# Designing a minibinder against an Escherichia coli transferase

The target is a transferase from Escherichia coli, possibly just one domain of the protein.

Target sequence: MLKRKIFRLQTRYIIDETAGEVVIGANTRICHGAVIQGPVVIGANCLIGNYAFIRPGTIISNGVKIGFATEIKNAVIEAEATIGPQCFIADSVVANQAYLGAQSTYQ

Starting binder, 70 residues: GNTLLLLKPIDSDSDAYIAAVLQDGVLRLANGRPLEVVDPEAVRKAAESKGEFTIQDTNGNRYRVRKLSP

Predicted structure:
């Protein structure tokens, strides 16, 4: 019997719970290079893009997509929002189904 | 800042948590909708001093609330 050869790419991301717990919902994908520093809640069916930086006090609701290298702190991202790459979102609420283009800044 | 909470319905067989935030004195579910609670001031006070407590919404549903630290 031939053994099946498995190639697997290792996704590396950091969950840092030293300041608080990180809760991640079902079917959420966290891409390579992302860093999540608790306390953070991420809902179900989200996409957390490569090298995204999710900082304490952040809720990411269901169905949210976070772009490459976007940084979010102390913010509420409501359901089904799409956040483009290289954004900075702090101390704010991003509305349900909002679309933020690349390099947006919210404070 | 935001206070992040996990709510677990007491009267349900489900083990699922409901994610919520306490923001500017308002308790909001992860979808952004407010949760109307009995005695909102008592809830606010409990959240300031406790890591775990019980709340009741205006429809009579009860929840065990766990605060994500700190």
């Amino acid at each position: 019997m031939l053994k099946r050869k498995i190639f697997r790419l290792q996704t590396r991301y950091i969950i840092d719970e030293t300041a608080g717990e990180v809760v991640i919902g079902a079917n959420t994908r966290i891409c390579h290079g992302a860093v999540i520093q608790g306390p953070v809640v991420i809902g179900a069916n989200c996409l957390i893009g490569n090298y995204a930086f999710i900082r304490p006090g952040t809720i990411i609701s269901n169905g949210v997509k976070i772009g490459f290298a976007t940084e979010i702190k102390n913010a509420v991202i409501e359901a089904e929002a799409t956040i483009g790459p290289q954004c900075f979102i702090a101390d704010s609420v991003v509305a349900n189904q909002a679309y933020l283009g690349a390099q947006s800044t919210y404070q | 800042g935001n206070t992040l909470l996990l709510l677990k319905p007491i009267d349900s067989d489900s083990d699922a948590y409901i994610a919520a935030v306490l923001q500017d004195g308002v308790l909001r579910l992860a979808n952004g909708r407010p949760l109307e609670v009995v005695d909102p001031e008592a809830v606010r006070k409990a959240a300031e001093s406790k890591g775990e407590f019980t709340i009741q919404d205006t429809n009579g549903n009860r929840y065990r609330v766990r605060k994500l630290s700190p």

The target's site is mostly loops, with some strand. It includes the nonpolar Val23, Pro39, Val41, Ile59 and Val76, the polar Ser61 and Asn74, and the acidic Glu21, Glu78 and Asp91.

All structures and binding changes here are computed predictions, not experimental observations. Each step makes substitutions in the working design, the best binder so far, and is judged against it.

## Gly1Pro and Gln23Lys

Q: What happens with Gly1Pro at the binder's N-terminus and Gln23Lys in its second strand?

A: The pair is predicted to stabilize the complex greatly, and it becomes the working design. Pro1, like the glycine, only grazes target Asn74. Gln23 brushes target Val76 and Val93, whereas Lys23 brushes Asp91, where a positive charge may be welcome. Binder Asn2 gains a hydrogen bond to the backbone of target Asn74, although binder Leu6, Ala19 and Val21 lose packing. Neither substitution can be credited alone.

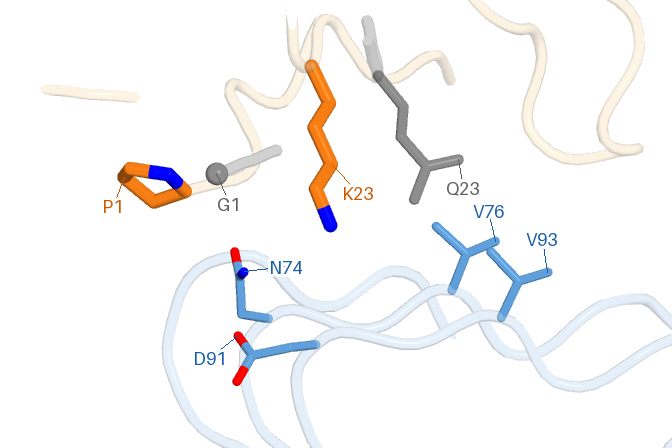
Gly1Pro and Gln23Lys near target Asn74, Val76, Asp91 and Val93, with old side chains gray, new ones orange and target residues blue. These views use one predicted model apiece and draw its polar contacts as dashes; the text counts only contacts that most of the models share.

## Lys23Ala and Asn31Phe

Q: How does the binder fare with Lys23Ala in the second strand and Asn31Phe in a loop?

A: Predicted binding is severely impaired, so both are dropped. Ala23 has no lasting contact, and position 31 trades a faint touch on target Glu78 for one on Asn62. Binder Leu6, Ala19 and Val21 recover their packing, but Asn2 loses its new hydrogen bond and Pro70 comes off target Ala19. This partial reversal suggests that the lysine matters, though the phenylalanine may also contribute.

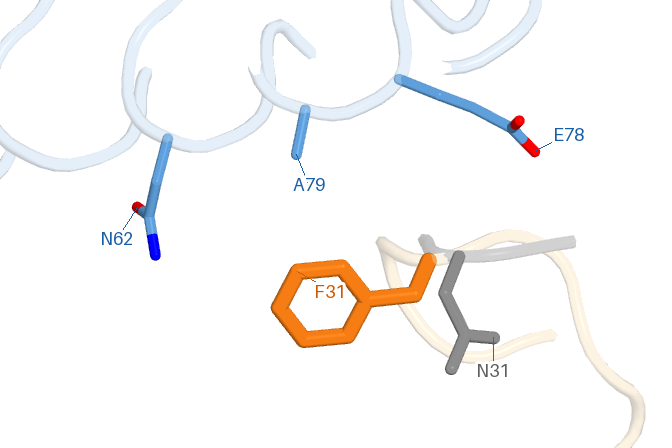
Asn31Phe with target Asn62, Glu78 and Ala79.

## Leu68Val

Q: What does Leu68Val do in the binder's C-terminal loop?

A: It is predicted to improve binding and is carried forward. Leucine packs against target Glu21 and Val23, valine against Glu21 and Val41. Elsewhere, binder Leu4 gains target Val41, binder Val21 meets Val76, and binder Arg28 forms a salt bridge with Glu78, while binder Pro70 leaves target Ala19. The shorter side chain may let the whole binder settle more snugly.

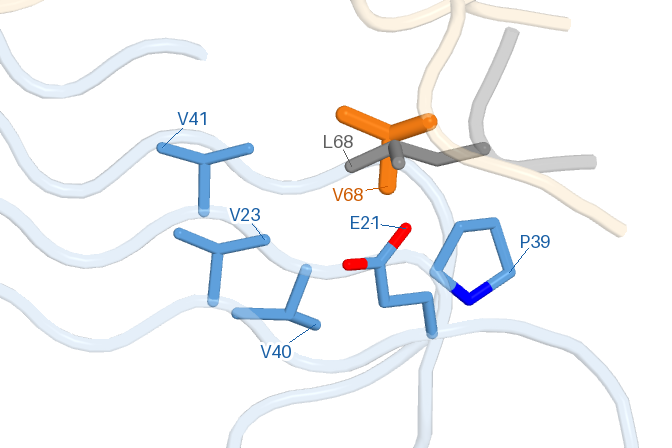
Leu68Val among target Glu21, Val23, Pro39, Val40 and Val41.

## Val21Trp and Ser69Leu

Q: What follows from Val21Trp in the second strand and Ser69Leu near the C-terminus?

A: The model predicts a strongly destabilized complex, and the pair is discarded. In the working design, binder Val21 rests on target Val76, and Ser69 makes a backbone-to-backbone hydrogen bond with target Glu21. The variant cannot be placed reliably, so its contacts are unknown. Tryptophan may be too bulky for valine's space.

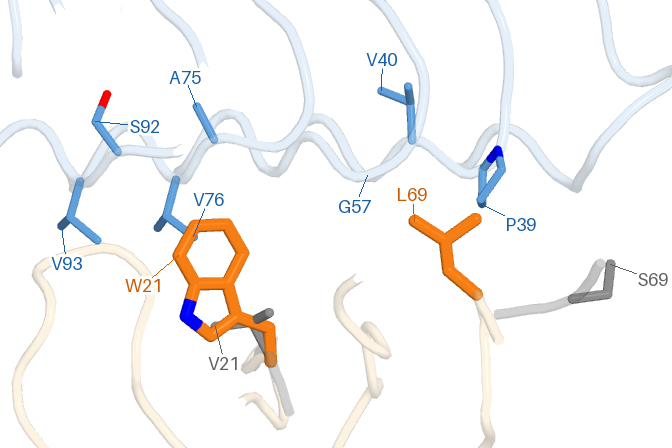
Val21Trp and Ser69Leu laid onto the earlier design's pose, with target residues including Pro39, Val76 and Val93.

## Leu6Trp and Ser69Thr

Q: What is the effect of Leu6Trp in the first strand together with Ser69Thr?

A: Together they are predicted to impair binding sharply, and neither is kept. Binder Leu6 normally lies against target Val23 and Val41, with Ser69 bonded to the target's Glu21 backbone. No dependable pose emerges. A large, rigid indole might crowd those valines, but the threonine could also be responsible.

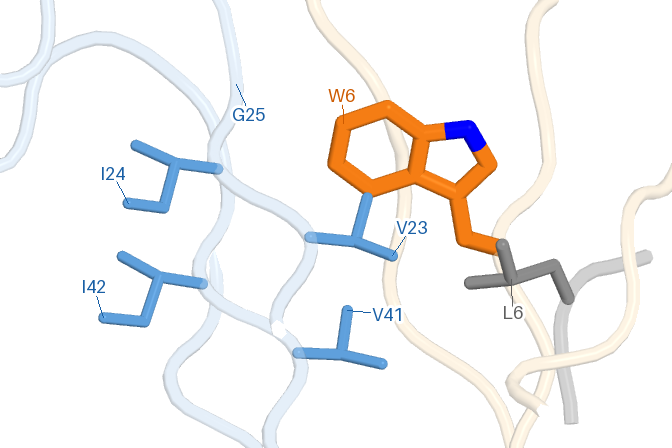
Leu6Trp with target residues including Val23 and Val41.

## Ala19Glu and Ala30Ile

Q: How does the complex respond to Ala19Glu in the second strand and Ala30Ile in a loop?

A: A large predicted destabilization leaves the working design unchanged. Both alanines pack on target Ile59, as do their replacements. Glu19 adds a hydrogen bond to target Ser61. Ile30 packs on Ser61 and Glu78 but loses alanine's backbone hydrogen bond to Ser61, and binder Val68 picks up target Val23. The added contacts may not repay the cost of crowding Ile59 or partly burying a charge.

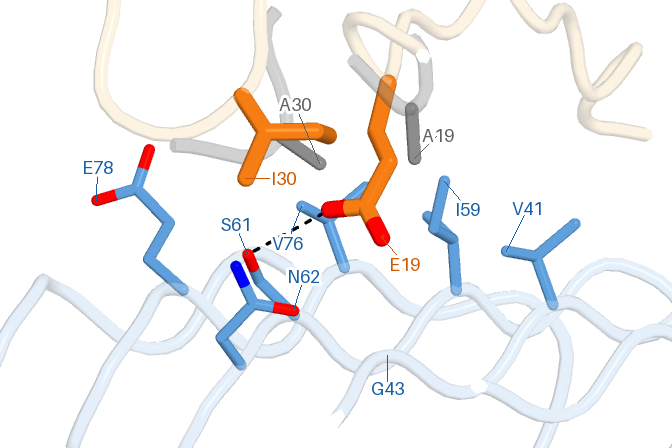
Ala19Glu and Ala30Ile near target Ile59, Ser61 and Glu78.

## Leu4Lys and Ser69His

Q: What comes of Leu4Lys in the first strand combined with Ser69His?

A: The combination is predicted to destabilize the complex severely and is set aside. Binder Leu4 nestles among target Pro39, Val40, Val41, Gly57 and Ile59, while Ser69 bonds to the Glu21 backbone. The variant's position is uncertain. Putting a charge into such greasy surroundings is a plausible cause, although the histidine is not tested separately.

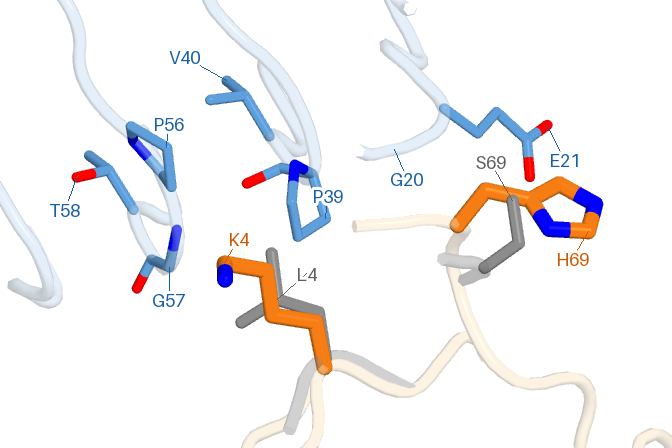
Leu4Lys and Ser69His laid onto the earlier design's pose, with target residues including Glu21, Pro39, Val40 and Gly57.

## Arg28Asn and Ala30Gly

Q: What happens with Arg28Asn in the third strand and Ala30Gly in the nearby loop?

A: Binding is predicted to be greatly impaired, so the pair goes no further. Asn28 loses arginine's salt bridge to target Glu78 and its packing on Val93. Gly30 keeps the backbone hydrogen bond to target Ser61 but has no methyl group to lay on Ile59. Binder Asn2 also loses its bond to the Asn74 backbone, and binder Tyr17's new contact with target Val23 apparently cannot compensate.

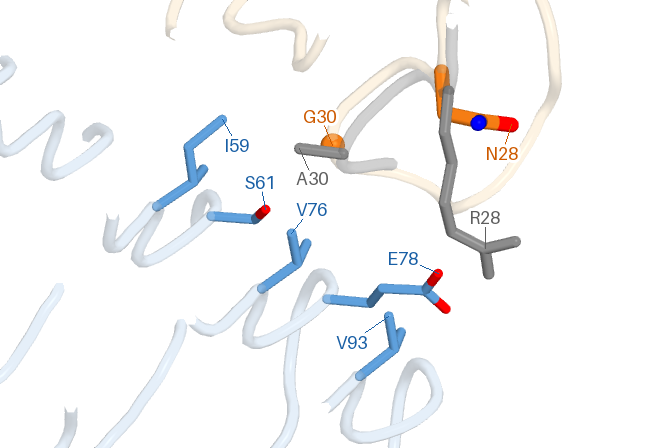
Arg28Asn and Ala30Gly with target Ile59, Ser61, Glu78 and Val93.

## Ala20Ser

Q: What does Ala20Ser do in the binder's second strand?

A: It is predicted to destabilize the complex and is not retained. Alanine and serine both just skim target Ile59, so the contacts do not explain the difference.

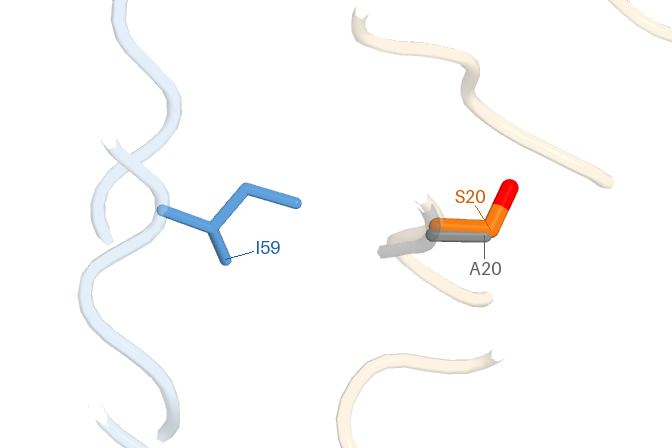
Ala20Ser beside target Ile59.

## Leu22Ile and Asn31Asp

Q: What is the result of Leu22Ile in the second strand with Asn31Asp in a loop?

A: The model predicts improved binding, and both enter the working design. Neither residue at position 22 holds a steady contact with the target. Asp31, like asparagine, lightly touches target Ser61, Glu78 and Asn96, and it also brushes Ala79. The clearer changes lie elsewhere: binder Val21 regains target Ile59, and Lys23 hydrogen-bonds to the backbone of target Asp91 and packs on Ser92. Isoleucine favors strands and might help position these neighbors, but the two effects cannot be separated.

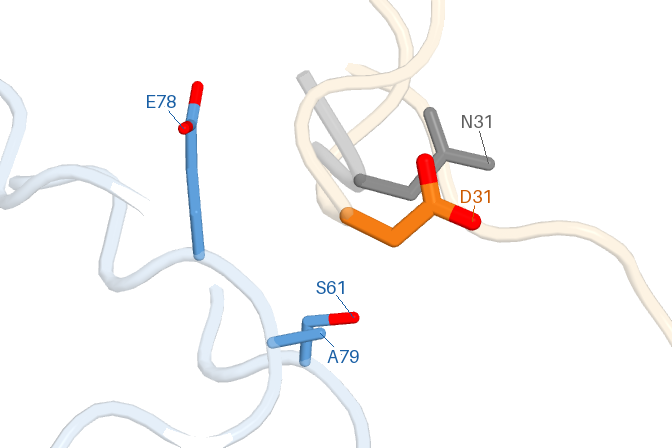
Asn31Asp near target Ser61, Glu78 and Ala79.

## Arg28Thr and Pro70Arg

Q: How does the binder fare with Arg28Thr in the third strand and Pro70Arg at the C-terminus?

A: A steep predicted loss of stability rules the pair out. Thr28 gives up arginine's hold on target Glu78 and Val93. Arg70 packs on target Ala19, which proline only grazes, and binder Ala30 recovers a backbone bond to Ser61. However, binder Asn2 and Lys23 lose their bonds to the backbones of target Asn74 and Asp91, and Val21 leaves Ile59. Both replacements of Arg28 point to a need for its reach and charge, though neither is tested alone.

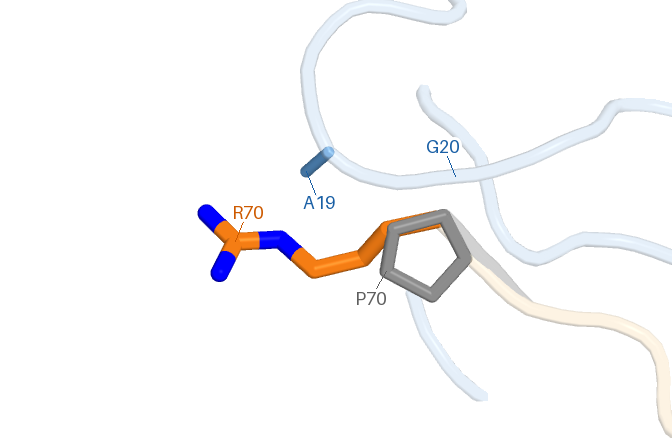
Pro70Arg beside target Ala19 and Gly20.

## Asn2Gln and Ser69Tyr

Q: What follows from Asn2Gln and Ser69Tyr, at opposite ends of the binder chain?

A: They are predicted to impair binding heavily, and both are dropped. Binder Asn2 packs on target Gly57 and Asn74 and hydrogen-bonds to their backbones, while Ser69 now only brushes target Gly20 and Glu21. The variant has no trustworthy pose. Glutamine's extra carbon could misplace the amide, but every variant that replaces Ser69 also lacks a reliable pose, so the cause remains open.

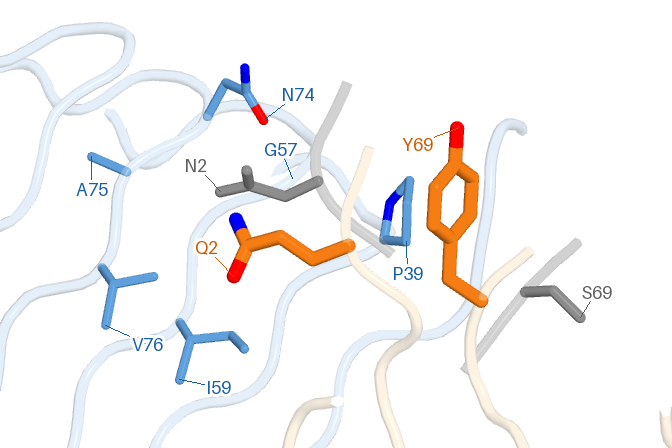
Asn2Gln and Ser69Tyr, with target residues including Gly57, Ile59 and Asn74.

## Asn2Ser

Q: What is the effect of Asn2Ser in the binder's N-terminal loop?

A: This single substitution is predicted to destabilize the complex greatly, so asparagine stays. Ser2 still hydrogen-bonds to target Asn74 through both backbone and side chain. It loses asparagine's bonds to the backbones of Gly57 and Asn74, along with the packing there, and binder Lys23 loses its bond to target Asp91. A short hydroxyl apparently cannot bridge these target loops as the amide does.

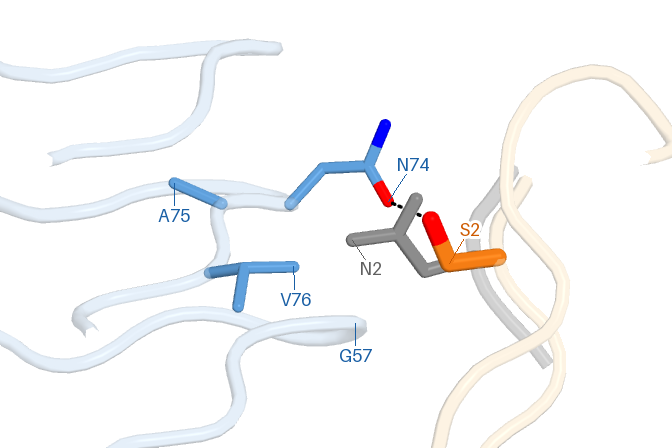
Asn2Ser with target Gly57, Asn74, Ala75 and Val76.

## Leu6Glu and Ala19Asp

Q: What comes of Leu6Glu in the first strand and Ala19Asp in the second?

A: Predicted binding is drastically impaired, and the working design stands. Binder Leu6 covers target Val23 and Val41, and binder Ala19 sits on Ile59. The variant cannot be positioned with confidence. Carboxylates give up water at a high cost, which these nonpolar partners probably cannot repay.

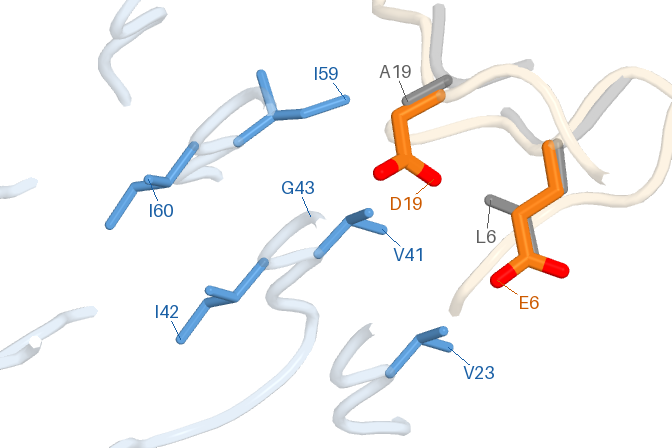
Leu6Glu and Ala19Asp laid onto the earlier design's pose, near target Val23, Val41 and Ile59.

## Val21Tyr and Ala30Phe

Q: How does the complex respond to Val21Tyr in the second strand and Ala30Phe in a loop?

A: It is strongly destabilized in the prediction, and neither substitution is kept. Tyr21 retains valine's partners, target Ile59 and Val76. Phe30 keeps Ile59 and adds packing and a backbone hydrogen bond at Ser61, while binder Val68 gains target Pro39. Yet binder Asn2 loses its packing on Asn74 and its bond to that residue's backbone, and Leu4 loses Val41. The rings may shift the binder enough to loosen these anchors.

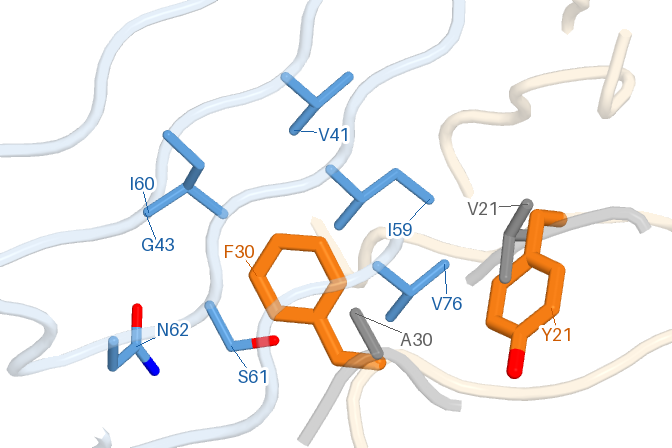
Val21Tyr and Ala30Phe with target residues including Ile59, Ser61 and Val76.

## Ala30His and Pro70Met

Q: What happens with Ala30His in a loop and Pro70Met at the C-terminus?

A: The pair is predicted to impair binding greatly and is discarded. Binder Ala30 packs on target Ile59, while Pro70 only skims target Ala19 and Gly20. No reliable pose is found. Histidine may be too large here, as isoleucine and phenylalanine may be, though the methionine's share is unknown.

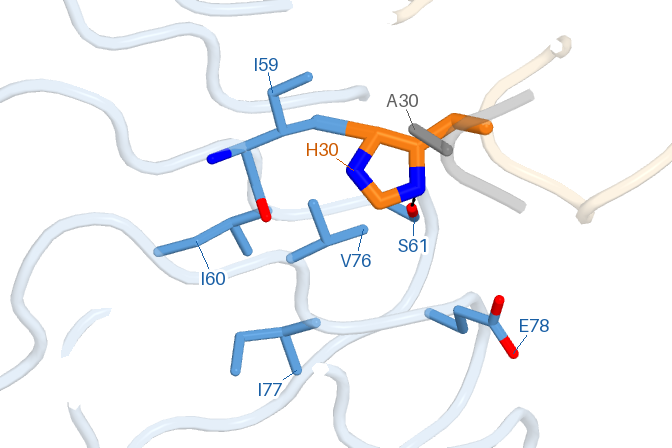
Ala30His near target Ile59, Ser61 and Glu78.

## The resulting design

The best design carries Gly1Pro, Leu22Ile, Gln23Lys, Asn31Asp and Leu68Val. It is predicted to bind far better than the starting design, with a confidently modelled interface.

Final sequence: PNTLLLLKPIDSDSDAYIAAVIKDGVLRLADGRPLEVVDPEAVRKAAESKGEFTIQDTNGNRYRVRKVSP

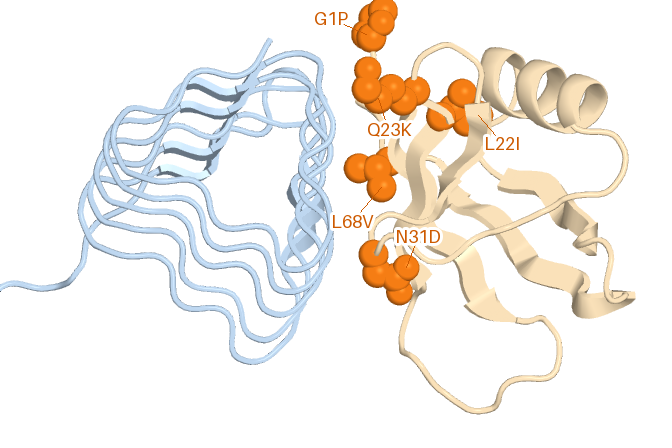
The whole final complex, with the target pale blue, the binder pale orange and side chains that differ from the start as orange spheres.

## What this target wants from a binder

The predictions favor compact nonpolar side chains over the target's hydrophobic patch. Binder Leu4 covers target Pro39, Val40, Val41 and Ile59, Leu6 covers Val23 and Val41, and Val21 covers Ile59 and Val76. Alanines at binder positions 19 and 30 also rest on Ile59, and valine is preferred to leucine at 68.

Around that patch, the predictions favor specific polar partners. Binder Asn2 bonds to the backbones of target Gly57 and Asn74, and Lys23 to that of Asp91. Binder Arg28 and Arg66 form salt bridges with target Glu78 and Glu21, although Arg66 is never varied.

The predictions argue against charges at binder positions 4, 6 and 19, aromatic rings at 6, 21 and 30, short replacements for Arg28, and changes to Ser69. These warnings come from paired substitutions and are less certain than those against serine at 2 or 20, each tested alone.